# Substitutions in a minibinder for a Zooshikella ankyrin repeat protein

The target was an ankyrin repeat domain-containing protein from Zooshikella ganghwensis.

Target sequence: MRVFSIFLLCLLYGCNFCDNEDRRIIKAARNGDLQTIKEYLDNEGDPNIVCYDPKAGRLGMDHDLRYTAANSGNLQLVTALVETGKYSKKDLDSMLYTTLYNGHTSISKYLLSQNPEYTFNPKTTHKFFSGSMYLEDAKFTQHMALLDDLGADYTTYLYFLTI

Starting binder: MSEEELFEKAISLLKEGYELAENNKTIRHRLLIVAMQVVYYPEEEDLEFSISSAEVLIEKAKEENSQ

Structure prediction before any mutation:
């Protein structure tokens, strides 16, 4: 019954169930297993894995290879996936958001180089802060410099702190 | 405390920290991040987290000023 209900939710939201290969590749990406990812891609594996795993955790889990790679902090893994040429501009923007949010500065810079038309919206500055607050000072300073170069706008918040 | 009282406390602490950290751009940047969190996540639990964050940054600023 519970699996049947999840199946109906997947139809409504346009998701696919993960197969064993999808789970294997998602796990490899999470663990930074670059060799497994490269072999998968060399064998014409699809870098656009998006699926629902009803067996993951207590309530199931959505998997997305792009998000998993972007969140991993592994530049070589992200590079391997992006170099397949199979990611749209929208895919690259979503990955960039994830790396800016989590403070993966080197990956953010790489993804920016792959999408030179990207424009940062200063009104979205608040969306990039919570992941970065846990960075040690050297990484924090480096990542904040990147956000500043992109056009992060702190004017409203500076007003609260100086009045 | 009410959410309004927690909000005012959070802002007050952030102002104190910002002044204390006038010579530390990193602490000032972190205080701006906490200020954004206060503005966009003003729920009681989030405000309590922001207050704790501000208190830690104030202590760091005090330690640097005493060195």
């Amino acid at each position: 019954m519970r699996v049947f209900s999840i199946f109906l939710l997947c139809l409504l939201y346009g998701c696919n169930f993960c197969d064993n290969e999808d789970r294997r590749i998602i796990k490899a990406a999470r663990n930074g297993d670059l060799q497994t990812i490269k072999e998968y891609l060399d064998n014409e594996g699809d870098p656009n894995i998006v699926c629902y795993d009803p067996k993951a955790g207590r309530l199931g889990m959505d998997h997305d290879l792009r998000y998993t790679a972007a969140n991993s902090g592994n530049l070589q893994l992200v590079t391997a996936l992006v170099e397949t040429g199979k990611y749209s501009k929208k895919d690259l923007d979503s990955m960039l958001y994830t790396t800016l949010y989590n403070g993966h500065t080197s990956i953010s810079k790489y993804l920016l180089s792959q999408n030179p038309e990207y424009t940062f919206n200063p009104k979205t500055t608040h969306k990039f802060f919570s992941g970065s607050m846990y960075l040690e000072d050297a990484k924090f300073t480096q990542h904040m410099a990147l956000l500043d170069d992109l056009g992060a706008d702190y004017t409203t918040y500076l007003y609260f702190l100086t009045i | 405390m009410s959410e309004e009282e927690l909000f005012e406390k959070a802002i007050s602490l952030l102002k104190e920290g910002y002044e204390l950290a006038e010579n530390n751009k990193t602490i000032r940047h972190r205080l701006l991040i906490v200020a954004m969190q206060v503005v966009y996540y003003p729920e009681e639990e989030d405000l309590e987290f922001s207050i704790s964050s501000a208190e830690v940054l104030i202590e760091k600023a005090k330690e640097e000023n005493s060195q």

Every structure and binding outcome here was computed, and none was measured.

## The second helix and its neighbors

Trial 1 made L14T, H29N and I33F in the starting design, the initial reference. The binder's Leu14 had touched target Leu161, His29 had met Phe140, Met144 and Tyr154, and Ile33 had rested on Phe129 and Phe140. The variant came out behind in the prediction. Phe33 reached additional target residues, but the smaller Asn29 lost Tyr154, which may have outweighed that gain.

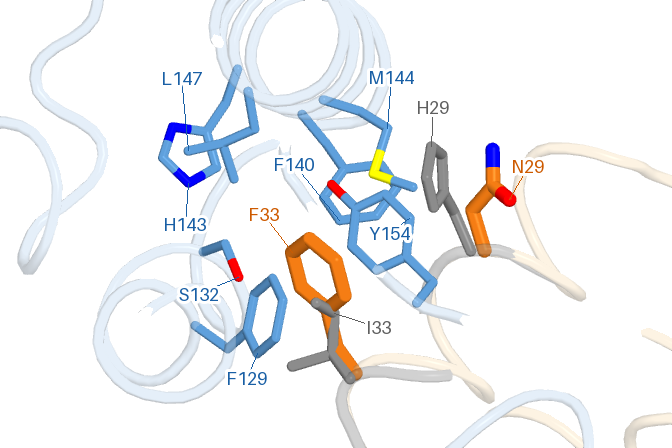
I33F and H29N near Phe129, Phe140 and Met144, with old side chains gray, new ones orange and target residues blue. Here and below, any dashes link polar atoms that lie close in one sampled model; a bond that most other predictions lack is treated as absent in the text.

Trial 2 paired R30E with F49L. The binder's Arg30 had formed a salt bridge with target Asp137 and hydrogen bonds to the backbone of Met133 and Leu135, while Phe49 only grazed Met133 and Tyr134. The pair fell far behind in the prediction, with no reliable binding pose. Glutamate would probably repel Asp137, and it cannot donate those hydrogen bonds.

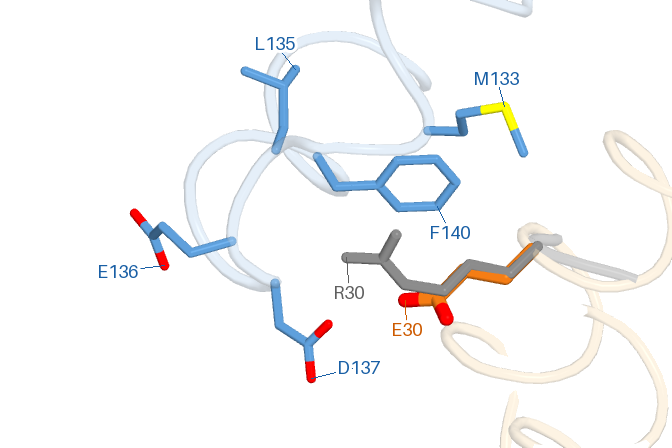
R30E laid onto the reference pose, near target Met133, Leu135 and Asp137.

Trial 3 combined K15E, V39A and Y40K. Lys15 had hydrogen-bonded to the backbone of target Ile163, Val39 had touched Tyr157 and Phe160, and Tyr40 had met His126 and Tyr157. The prediction put this variant far behind and left its placement uncertain. Losing the lysine's bond and trimming the valine's nonpolar surface could both have contributed.

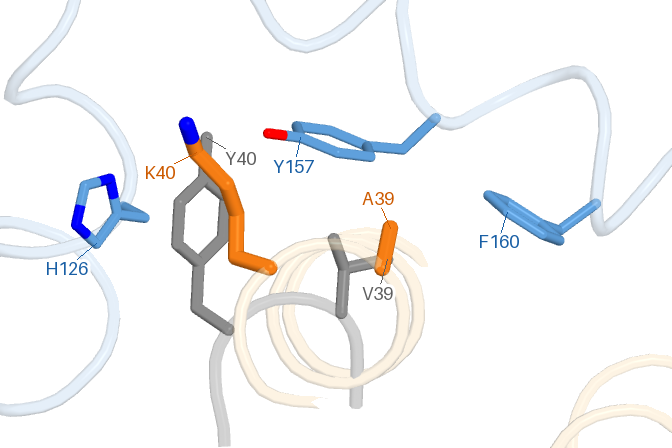
Y40K and V39A with target His126, Tyr157 and Phe160.

Trial 4 introduced L31K, M36V and Q37W. Met36 had nestled among target residues including His126, Phe129 and Tyr157, whereas Leu31 skimmed Leu161 and Gln37 skimmed Phe129 and Met133. This design also came out far behind, without a trustworthy model. Valine may have been too short to replace methionine, or tryptophan too bulky for its site.

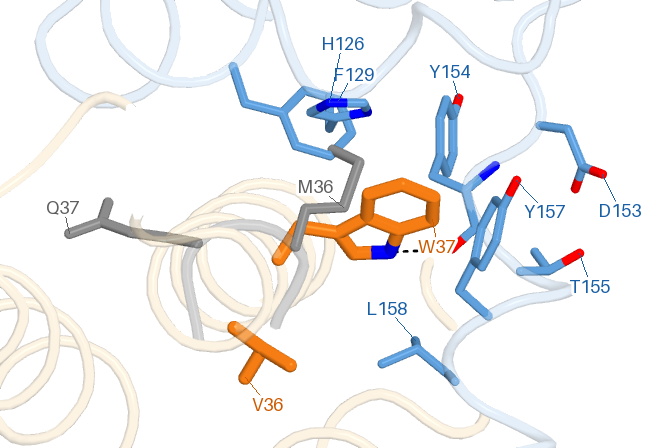
Q37W and M36V near target His126, Phe129 and Tyr157.

Trial 5 used I33T and M36K, replacing the binder residues that lay against target Phe129. It came out behind in the prediction, and no convincing pose emerged. A hydroxyl and a charge were probably costly to bury against aromatic rings.

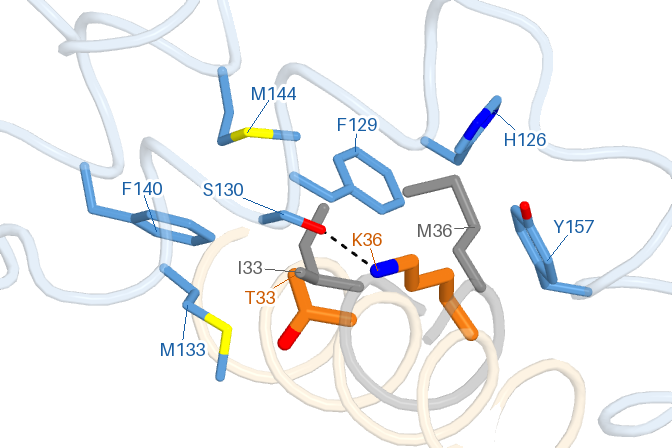
M36K and I33T near target Phe129, Phe140 and Tyr157.

Trial 6 brought N23K, T26N and H29I. Asn23 had sat in a loop without steady target contact, Thr26 had touched target Asp137 and Phe140 and hydrogen-bonded to Thr141, and His29 had lain against Met144. The reference stayed ahead in the prediction. Ile29 kept histidine's partners, and Asn26 kept the hydrogen bond but lost Asp137. These small differences did not clearly explain the result.

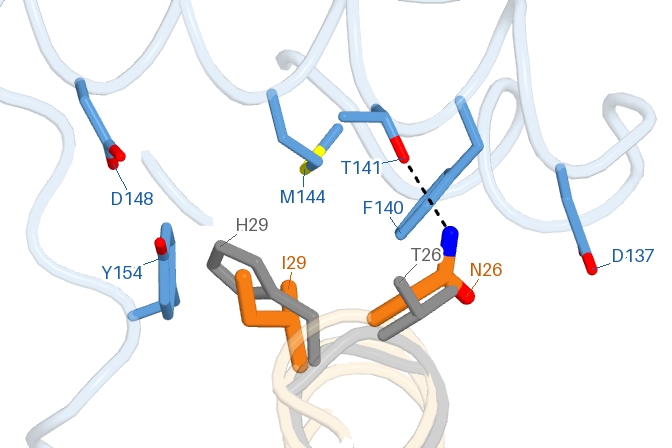
H29I and T26N near target Asp137, Thr141 and Met144.

Trial 7 joined R30K with Y40T, altering the binder's salt bridge to target Asp137 and its ring against His126 and Tyr157. The variant landed far behind, with no dependable pose. Lysine kept the positive charge, but perhaps could not match the spread of hydrogen bonds from arginine's flat guanidinium group.

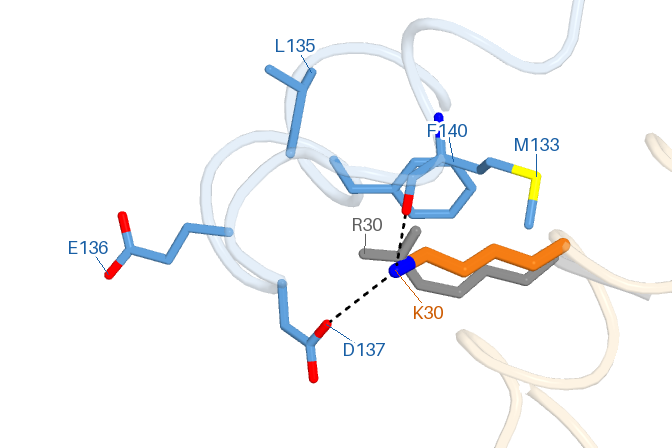
R30K near target Met133, Leu135 and Asp137.

## Around target Met144 and Phe160

Trial 8 made L14A, H29Y and L32I. Leu14 had leaned on target Leu161, His29 on Phe140, Met144 and Tyr154, and Leu32 on Tyr154, Tyr157, Leu158 and Leu161. The variant came out ahead in the prediction and became the reference. Tyr29 still covered Phe140 and Met144 and added a hydrogen bond to target Asp148, while Ala14 and Ile32 drew back from Leu161. That new bond was a plausible source of the gain, though no variant isolated it.

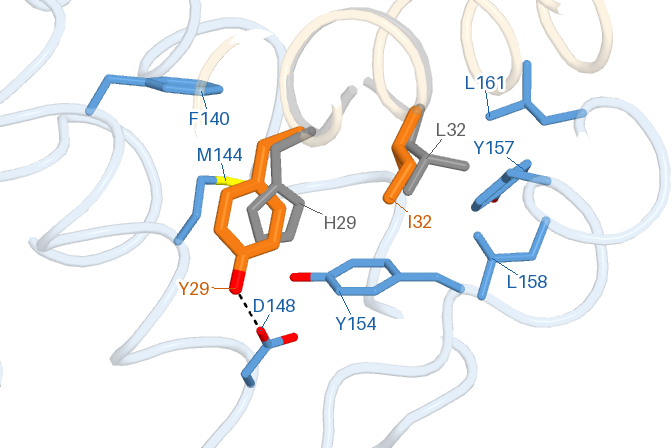
H29Y and L32I near target Met144, Asp148 and Tyr154.

Trial 9 changed the binder's first helix with F7N, I11E and E19K. Phe7 had brushed target Phe160, Ile11 had rested on it, and Glu19 had no lasting contact. The prediction placed this design ahead, so all three substitutions were carried forward. Glu11 still touched Phe160, and Asn7 and Lys19 had no steady partner. The binder's Ala35 and Val38 now met Phe160 as Val39 eased away, so a small shift in packing may have helped.

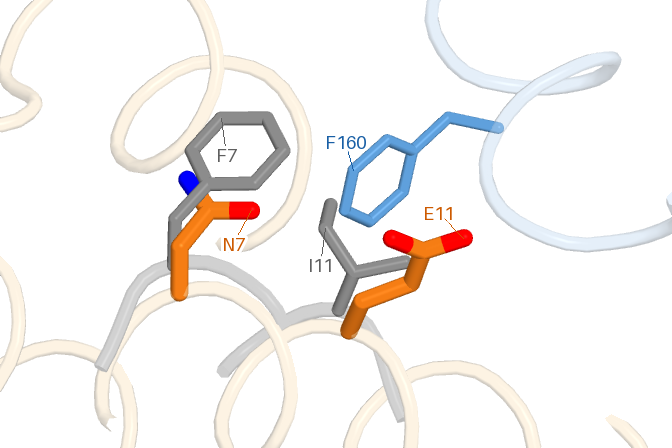
I11E and F7N beside target Phe160.

## The middle of the second helix

Trial 10 combined Y29F, M36L and Q37N. Tyr29 had bonded to target Asp148, Met36 had touched His126, Phe129 and Tyr157, and Gln37 had grazed Met133. The result was far behind in the prediction, its pose unresolved. Phenylalanine lacked the hydroxyl for Asp148, but earlier designs had docked without that bond, so the other substitutions probably mattered too.

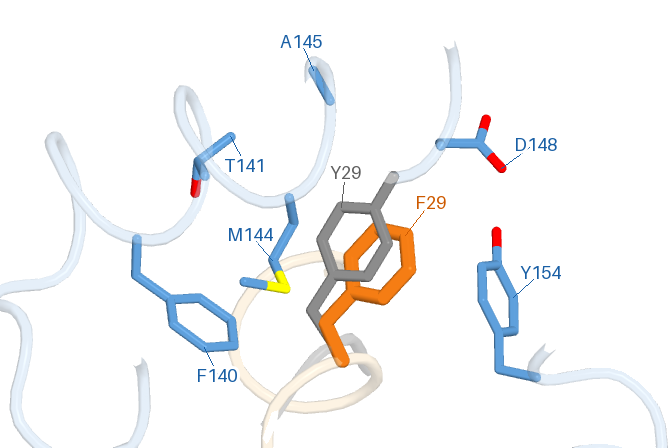
Y29F near target Phe140, Met144 and Asp148.

Trial 11 made K25L, R30V and V39F. Lys25 and Val39 had only skimmed target Thr141 and Phe160, respectively, while Arg30 had held Asp137 and the nearby backbone. This variant trailed far behind and could not be placed with confidence. Valine could supply none of arginine's polar interactions, a likely cause.

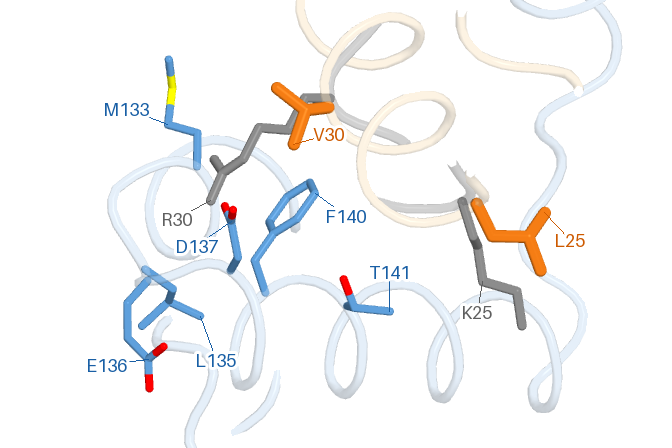
R30V and K25L laid onto the reference pose, near target Asp137 and Thr141.

Trial 12 grouped R30K, I32P and V39T. Arg30 had paired with target Asp137, Ile32 had fitted against Phe129, Tyr154, Tyr157 and Leu158, and Val39 had brushed Phe160. Again the prediction came out far behind, with no credible pose. Besides the loss of arginine, proline probably disrupted the main binding helix, since it cannot donate a backbone hydrogen bond.

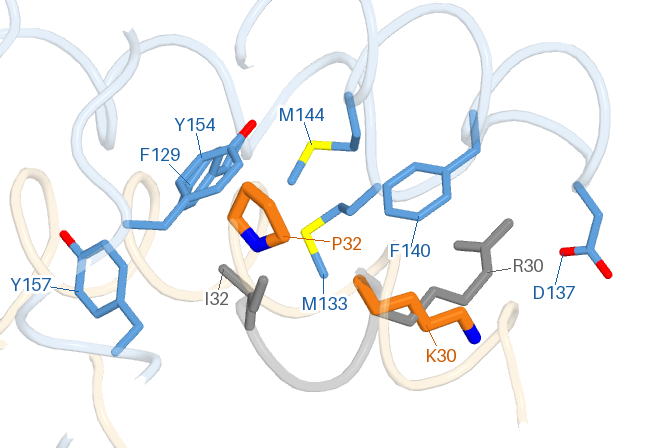
I32P and R30K laid onto the reference pose, near target Phe129, Asp137 and Tyr154.

Trial 13 tried A14W, T26Q and I33L. Ala14 had sat lightly by target Phe160 and Leu161, Thr26 had bonded to Thr141, and Ile33 had touched Phe129, Met133, Phe140 and Met144. The design ended far behind the reference, with no settled arrangement. Tryptophan may have crowded the interface, or leucine's different branching may have spoiled the fit.

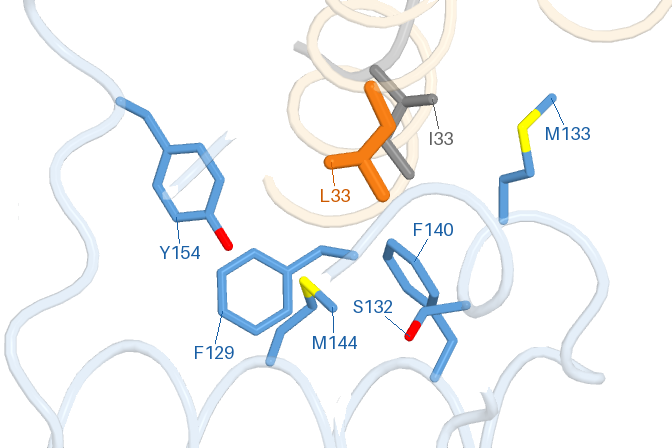
I33L near target Phe129, Met133 and Phe140.

## Along target Tyr157 and Leu161

Trial 14 paired V39I with Y40N. Val39 had made only glancing contact with target Phe160, and Tyr40 had lain against His126 and Tyr157. The pair came out ahead in the prediction and became the reference. Ile39 settled against both Tyr157 and Phe160, while Asn40 just grazed Tyr157. Isoleucine's extra carbon probably improved the packing, and the ring at position 40 proved dispensable in this combination.

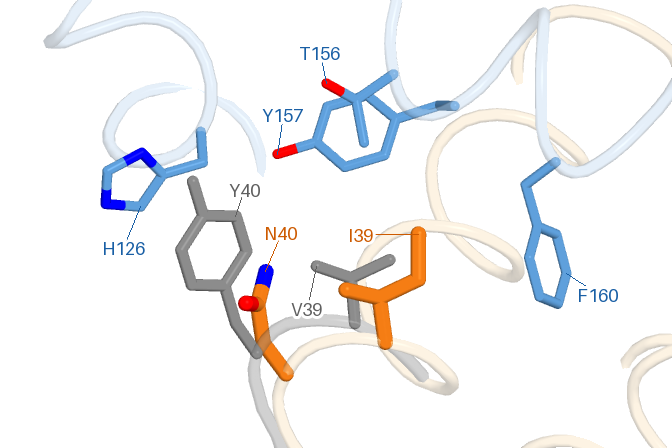
V39I and Y40N near target His126, Tyr157 and Phe160.

Trial 15 introduced T26M, A35I and M36F. Thr26 had bonded to target Thr141, Ala35 had touched Tyr157, Phe160 and Leu161, and Met36 had met Phe129 and Tyr157. The variant came out about level in the prediction, and the reference was kept. Ile35 retained alanine's partners and Phe36 added His126, but the hydrogen bonds from binder positions 26 and 15 vanished. Gains and losses may have canceled.

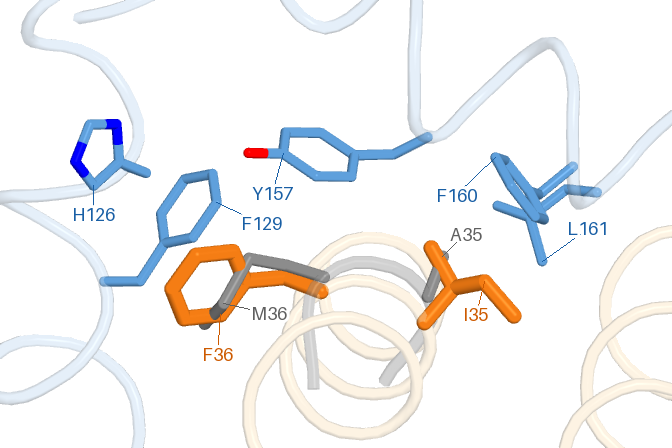
A35I and M36F near target His126, Phe129 and Tyr157.

Trial 16 made L31A and Q37L. Leu31 now rested on target Leu161, and Gln37 lightly touched Met133. The prediction left this pair far behind, without a reliable pose. Alanine probably gave up useful packing, although such modest contacts hardly explained so large a drop.

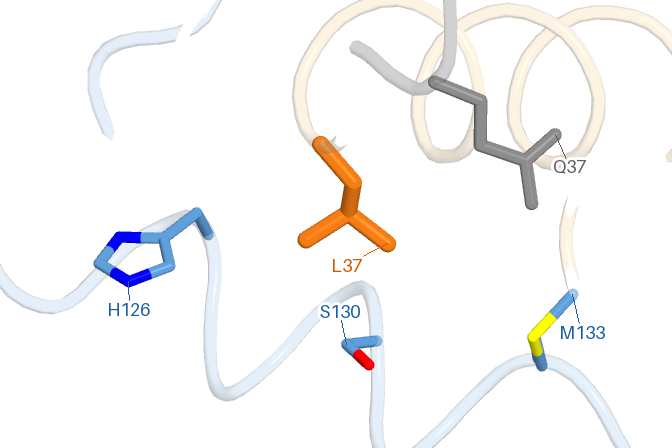
Q37L near target His126, Ser130 and Met133.

Trial 17 combined N7F with Y41P, at binder positions that had no steady target contact. It came out behind in the prediction. The restored Phe7 only brushed target Phe160, and the binder's Leu31 lost Leu161 while Ile32 lost Tyr157. Proline in the loop may have shifted the neighboring helix.

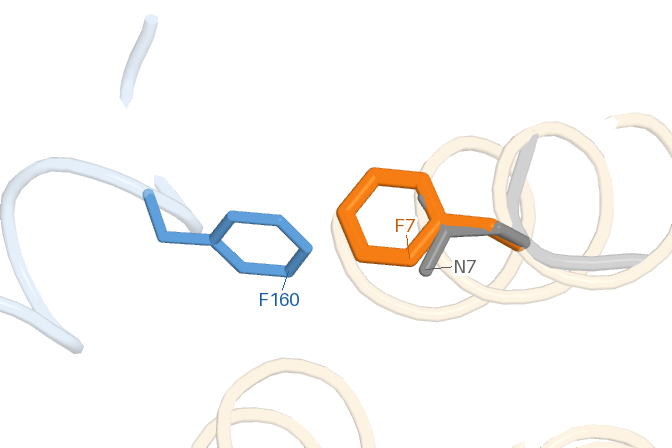
N7F beside target Phe160, with the old binder laid onto the new pose.

## The whole interface

The best design was that of trial 14, far ahead of the start in the prediction and with a confidently modelled interface. It carried F7N, I11E, L14A, E19K, H29Y, L32I, V39I and Y40N.

Final binder: MSEEELNEKAESLAKEGYKLAENNKTIRYRLIIVAMQVINYPEEEDLEFSISSAEVLIEKAKEENSQ

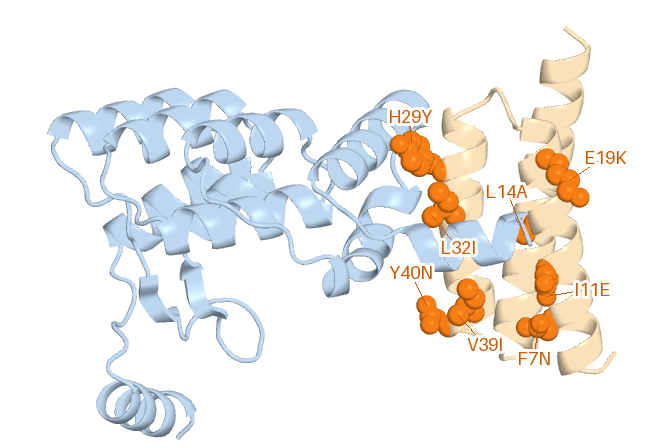
The final complex, with the target pale blue, the binder pale orange and substituted side chains as orange spheres.

The predictions favored an intact second helix with a nonpolar face. Ile32, Ile33 and a long or aromatic residue at position 36 covered target Phe129 and its neighbors, while Leu31, Ala35, Val38 and Ile39 lined the patch of Tyr157, Phe160 and Leu161. From the first helix, Lys15 reached the backbone of target Ile163, and Tyr18 lay against Leu158 and Leu161.

At the polar edge, they favored Arg30 for target Asp137 and the adjacent backbone, Tyr29 for Asp148, and Thr26 for Thr141. Every variant that replaced Arg30, Leu31 or Gln37 fell far behind, though always alongside other substitutions. The predictions also argued against polar side chains at binder positions 33 and 36, and against proline within the binding helix.